User: What is the target, and how does the starting design sit on it?

Advisor: The target is an FeS cluster biogenesis domain-containing protein from Micrococcales, possibly just one domain of it, and the binder is an 82-residue miniprotein.

Target sequence: MLTLTENASTAVRDLTSRAGLPDSGGLRIAESEQQLGSFELALVPEAVPGDEVIDSSGATVFVSQQTSTLLSDLTLDADPSATGSPGFTLAPQQG

Starting design: SLRPYSPKEFGKNGKKWEELVKLLREIGLSAVIFLKDDKTLLLEIYNKKGNPIRMYLFRASEKNLKLMIEDAFKFYEKEKNQ

All structures and binding effects here are model predictions, so experiments might show something different.

The binder's fourth strand pairs with a target strand through backbone hydrogen bonds, Met55 to Leu41 and Leu57 to Phe39. On one side, binder strands two and three meet the target's Asp79 and its loop around Ser85. On the other, the binder's second helix meets target Ser32, Gln34 and Gln35.

User: What happens in a step combining Phe10Met, Lys36Asn and Glu44Asp?

Advisor: Predicted affinity decreases, so the starting design remains the incumbent, the best so far. In strand two, Asn36 gives up lysine's salt bridge to target Asp79. In strand three, Asp44 keeps the hydrogen bond to target Ser85 but loses packing on Ser85 and Pro86. Loop position 10 has no lasting target contact either way. No single substitution can be blamed.

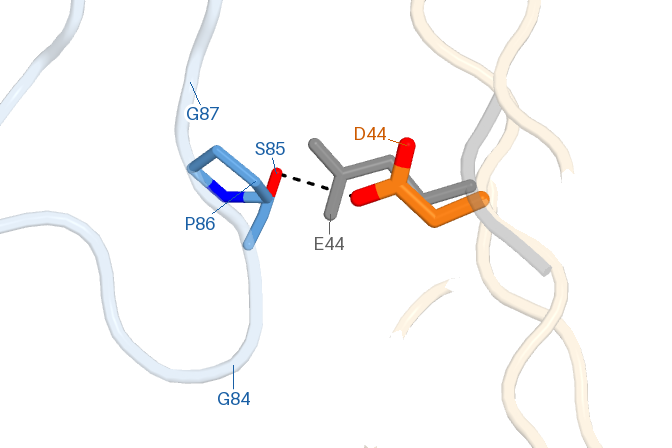
Glu44Asp beside target Ser85, Pro86 and Gly87, with the old side chain gray, the new one orange and target residues blue. Throughout, dashed lines are the polar contacts of just the one model drawn; the description keeps to bonds found in a majority of the models.

User: And Lys36Met alone?

Advisor: The predicted loss is large, and no reliable binding arrangement emerges. Lys36 pairs with target Asp79 and rests against Thr89. Methionine has similar reach but no charge, and may suit this polar spot poorly.

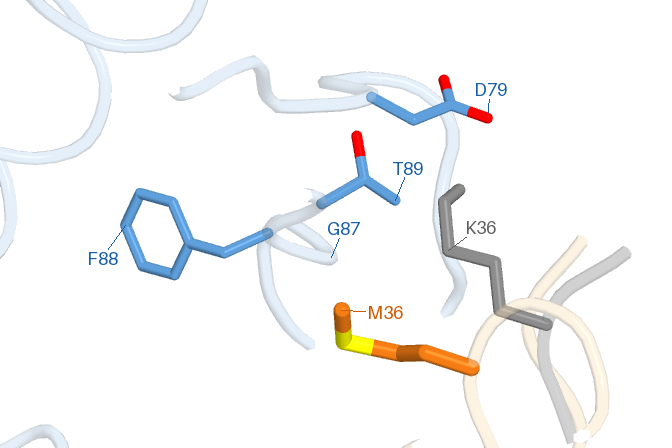
Lys36Met near target Asp79 and Thr89.

User: How about Phe58His, Leu67Ile and Glu70Ala?

Advisor: Computed binding goes down sharply, leaving the complex uncertain. Phe58, in strand four, lies against target Ser32, Gln35 and Ser38. In helix two, Leu67 touches target Gln34 and Gln35, while Glu70 only grazes Gln34. A smaller, more polar ring or a differently branched helix residue could disturb this flank.

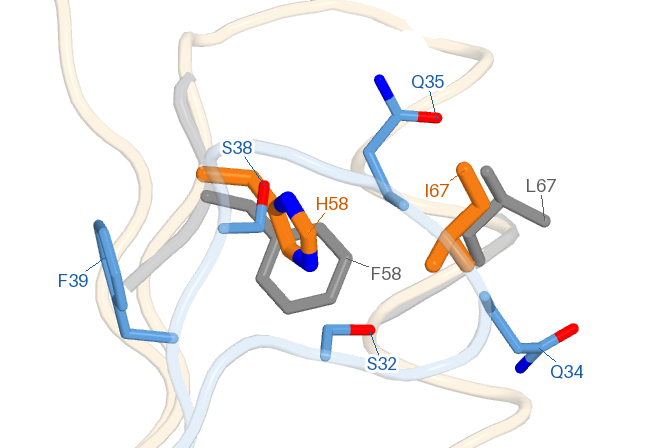
Phe58His and Leu67Ile, overlaid on the incumbent's pose, near target Ser32, Gln34 and Gln35.

User: What does Val32Glu with Glu44Asp do?

Advisor: The predicted effect is strongly negative, with no dependable placement on the target. Asp44 shortens the side chain facing target Ser85. Binder Val32, in strand two, has no stable target contact, so a charge there might instead upset the binder's own fold.

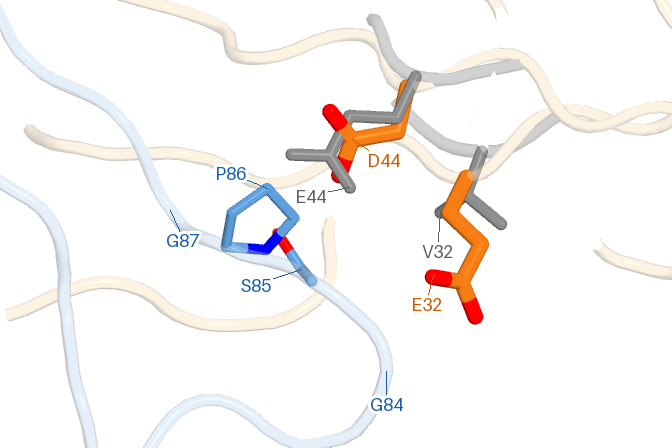
Glu44Asp and Val32Glu, overlaid on the incumbent's pose, with target Ser85 and Pro86.

User: And Glu44His with Ile53Arg?

Advisor: This variant is predicted to bind far more weakly, and its position is unresolved. Histidine removes the carboxylate that bonds to target Ser85, while arginine adds a long, charged side chain to strand four, where Ile53 brushes target Leu41 to Leu43. Either could be responsible.

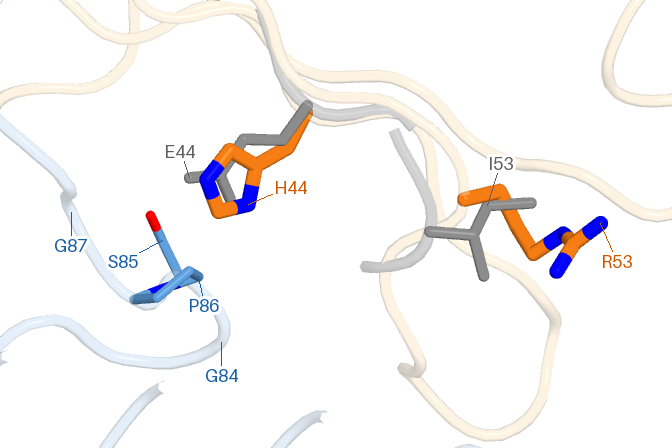
Glu44His and Ile53Arg, overlaid on the incumbent's pose, with target Ser85 and Pro86.

User: What about Tyr5Ile, Lys36Asn and Asp71Glu?

Advisor: Predicted affinity increases, and all three enter the new incumbent. In helix two, the longer Glu71 keeps the hydrogen bond to target Ser32 and trades the one to Gln34 for packing, still near the like-charged Glu40. Loop position 5 stays off the interface. Asn36 only skims target Thr89, so the Asp79 salt bridge is dispensable here. Credit cannot be divided among the three.

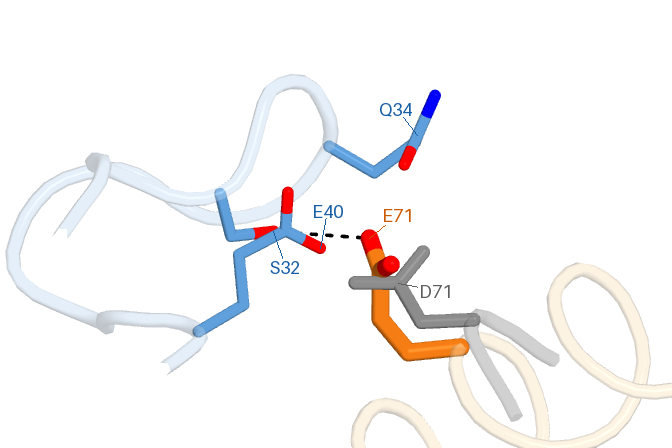
Asp71Glu among target Ser32, Gln34 and Glu40.

User: How does Glu44Asp fare by itself on this incumbent?

Advisor: It brings a predicted gain and is carried forward. Asp44 retains the hydrogen bond to target Ser85, giving up packing on the loop and a bond to the Gly87 backbone, while binder Met55 now reaches target Pro86. The shorter acid may let the loop settle against Met55. Its earlier losses therefore probably reflect the accompanying substitutions or the different background.

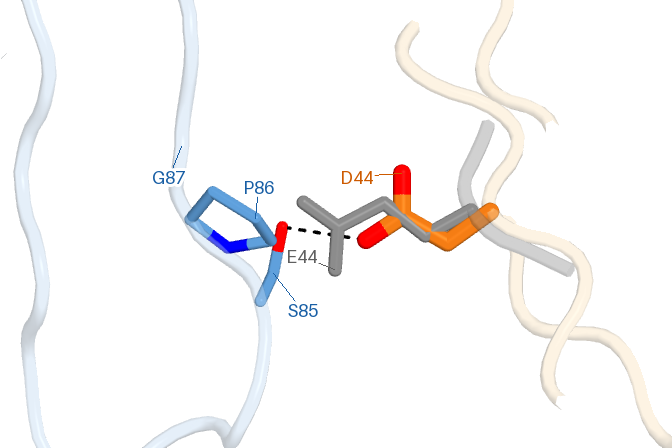
Glu44Asp beside target Ser85, Pro86 and Gly87.

User: What comes of Tyr46His, Leu57Phe and Glu71Gln?

Advisor: Computed binding goes down steeply, and no convincing complex forms. Leu57 sits on the paired strand against target Leu41 and Thr89, where a rigid ring may not fit. However, the step also neutralizes Glu71 and alters Tyr46, in strand three at the edge of target Gly84 and Ser85.

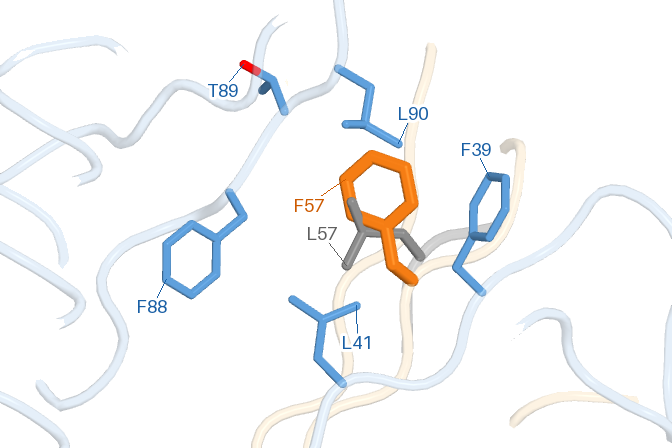
Leu57Phe among target Phe39, Leu41 and Thr89.

User: And Asp44Trp, Asn64Tyr and Lys74Tyr?

Advisor: A large predicted loss follows. Trp44 spreads over target Leu15, Ser85, Pro86 and Phe88 but loses the Ser85 hydrogen bond, and binder Pro52 and Met55 come off Pro86. The bulky ring plausibly displaces useful contacts. In helix two, Tyr64 only grazes target Ser38, and Tyr74 touches Gln34 less than lysine does.

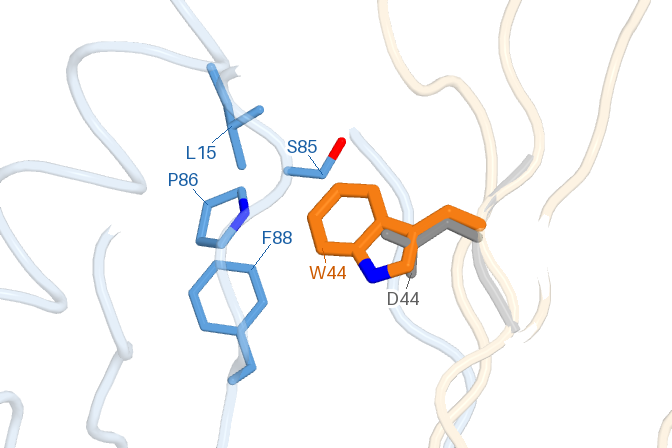
Asp44Trp against target Leu15, Ser85, Pro86 and Phe88.

User: What about Val32Gly, Asn51Arg and Leu57Met?

Advisor: Predicted affinity decreases greatly. Met57 keeps the strand pairing and adds packing on target Phe88 and Leu90. But loop residue Asn51 hydrogen bonds to target Arg18, and arginine loses that bond while bringing like charges together. Gly32, away from the target, may also destabilize its strand.

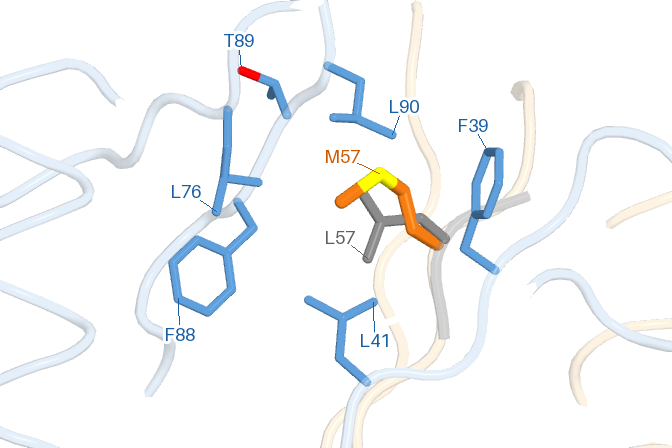
Leu57Met among target Leu41, Phe88, Thr89 and Leu90.

User: What does Met55Lys do alone?

Advisor: The predicted effect is severely negative, with no trustworthy docking. Met55 nestles against target Leu41, Pro86 and Phe88 in the middle of the paired strand. Lysine would probably bury an unpartnered charge in this hydrophobic patch.

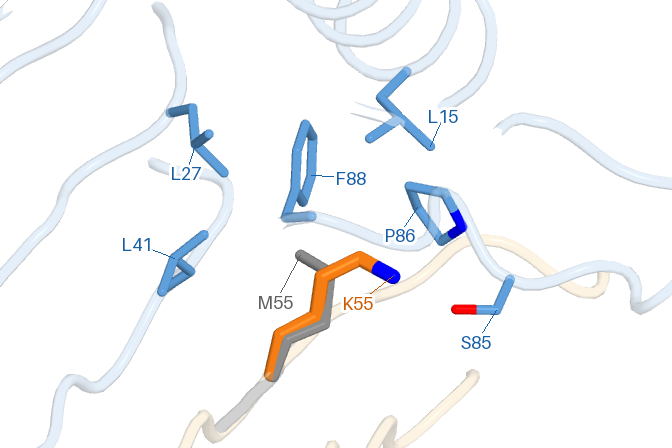
Met55Lys, overlaid on the incumbent's pose, near target Leu41, Pro86 and Phe88.

User: And Leu2Ile with Glu71Tyr?

Advisor: The pair is predicted to bind much more weakly. Ile2, in strand one, gains contact with target Ala82, and Tyr71 packs against target Ser32 and Gln34, bonding to the latter's backbone. Meanwhile binder Leu57 shifts from target Leu41 to Phe88, and Phe58 leaves Ser32. Added bulk may nudge the central strand out of place.

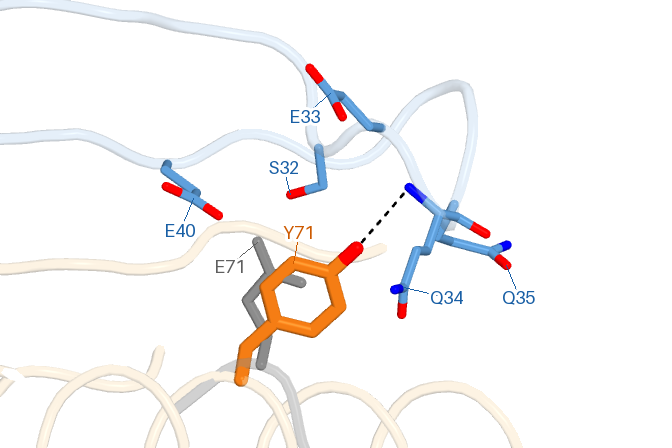
Glu71Tyr near target Ser32, Gln34 and Glu40.

User: How do Asn51Gln, Arg54Asn and Leu57Val fare?

Advisor: They give a heavy predicted loss and no well-defined complex. Gln51 lengthens the partner of target Arg18, Asn54 in strand four cannot keep the salt bridge to target Glu40, and Val57 has less reach toward Leu41 and Thr89. Their effects cannot be separated.

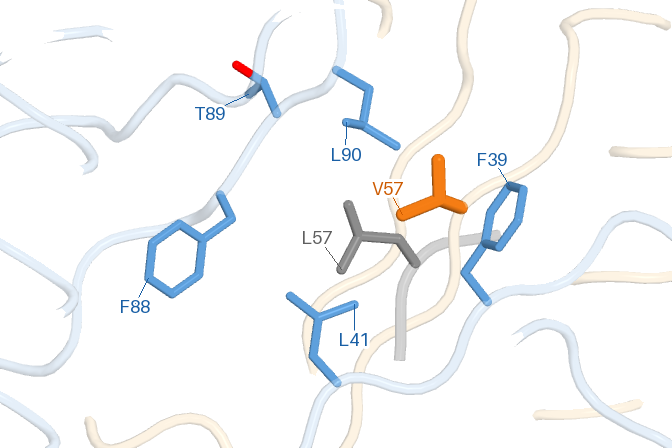
Leu57Val near target Phe39, Leu41 and Thr89.

User: What about Phe10Met with Glu71Asp?

Advisor: Computed binding goes down. Asp71 hydrogen bonds to target Ser32 and Gln34, where Glu71 packs on Gln34, and Met10 stays off the interface, so the contacts do not explain the decrease. Phe10Met also appears in the first step's loss but is never isolated.

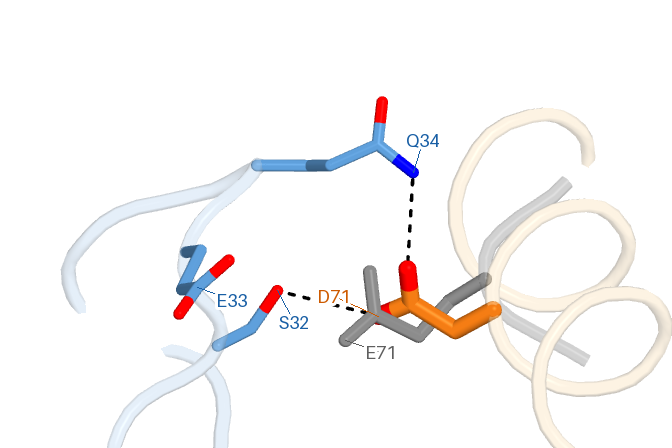
Glu71Asp beside target Ser32 and Gln34.

User: And Met55His, Arg59Lys and Leu67Val?

Advisor: Predicted affinity decreases sharply, and the binder finds no reliable seat. Histidine puts a polar ring against target Leu41, Pro86 and Phe88, plausibly echoing the problem with Lys55. Yet Val67 also shortens the side chain touching target Gln35, and Lys59 changes a marginal strand-four contact with Ser38.

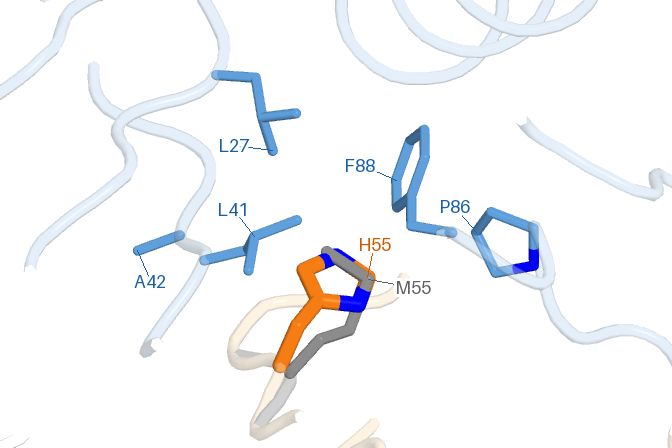
Met55His, overlaid on the incumbent's pose, near target Leu41, Pro86 and Phe88.

User: What happens with Phe34Tyr and Arg54Val?

Advisor: The predicted effect is positive, and both join the incumbent. Binder Tyr34, in strand two, rests on target Ser85 as phenylalanine does. Val54 gives up the salt bridge to target Glu40 but still packs on Glu40 and Ala42. Binder Ile53 gains a backbone hydrogen bond with target Leu43, and Glu71 regains its bond to Ser32. Valine favors strands, which may help extend the pairing, though neither substitution appears alone.

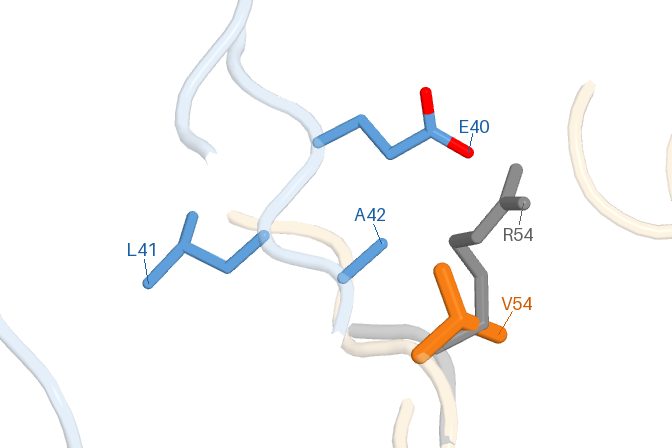
Arg54Val against target Glu40, Leu41 and Ala42.

User: And Asp44Asn?

Advisor: This is predicted to bind far more weakly, with no dependable arrangement. Asparagine is about the size of aspartate but neutral, suggesting that the hydrogen bond to target Ser85, or the local structure, depends on the carboxylate.

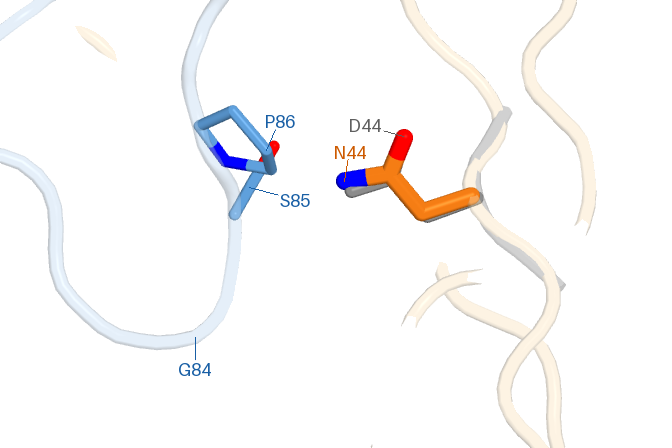
Asp44Asn, overlaid on the incumbent's pose, near target Gly84, Ser85 and Pro86.

User: What about Glu70Gln and Lys74Asn?

Advisor: Computed binding is essentially unchanged, and the incumbent stays. Gln70 loses a faint contact with target Gln34, and Asn74 merely brushes it where lysine packs. These helix positions appear peripheral.

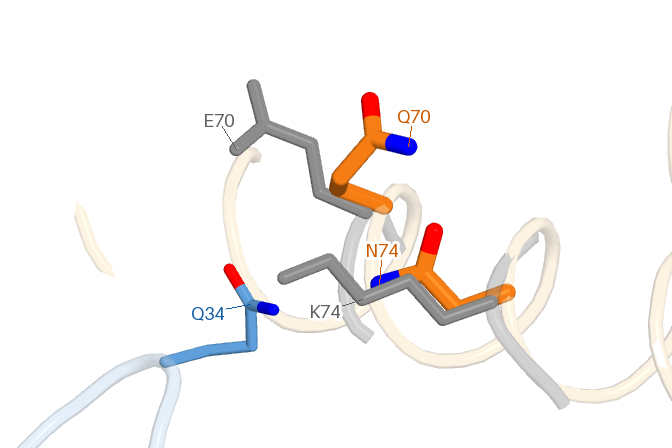
Lys74Asn and Glu70Gln near target Gln34.

User: And Leu2Trp, Tyr46His and Glu71His?

Advisor: The result is a large predicted loss. Trp2 gains contacts with target Asp79, Gly87 and Thr89, and His71 keeps glutamate's contacts. But His46 loses tyrosine's packing and hydrogen bond at target Gly84, and the backbone bond between binder Ile53 and target Leu43 disappears. New contacts at the edge apparently do not compensate.

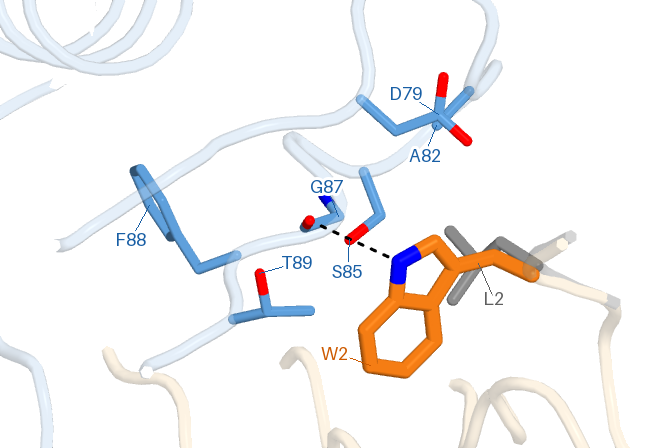
Leu2Trp near target Asp79, Gly87 and Thr89.

User: Which design is best overall?

Advisor: It is the incumbent carrying Tyr5Ile, Phe34Tyr, Lys36Asn, Glu44Asp, Arg54Val and Asp71Glu. It is predicted to bind far more tightly than the start, with a confidently modelled interface.

Final design: SLRPISPKEFGKNGKKWEELVKLLREIGLSAVIYLNDDKTLLLDIYNKKGNPIVMYLFRASEKNLKLMIEEAFKFYEKEKNQ

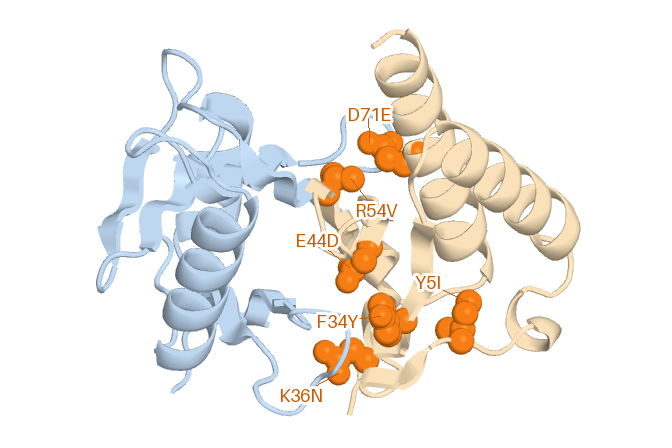
The final complex, with the target pale blue, the binder pale orange and side chains that differ from the start as orange spheres.

User: So what does this target want from a binder?

Advisor: The predictions favor a strand whose residues 53, 55 and 57 pair with target Leu43, Leu41 and Phe39. Its side chains are hydrophobic: methionine at 55 against target Leu41, Pro86 and Phe88, leucine at 57, and valine at 54. Position 44 favors a short acid for target Ser85, the clearest isolated gain.

With less certainty, since these come from combined substitutions, they favor binder Tyr46 at target Gly84, Asn51 at Arg18, Phe58 and Leu67 at Gln35, and Glu71 at Ser32 and Gln34. Positions 70 and 74 look tolerant, and the best design needs neither starting salt bridge.

The predictions argue against a charge at 55, losing the acid at 44, methionine at 36 and, more tentatively, replacing Val32 or adding bulk that gains contacts while disturbing the paired strand.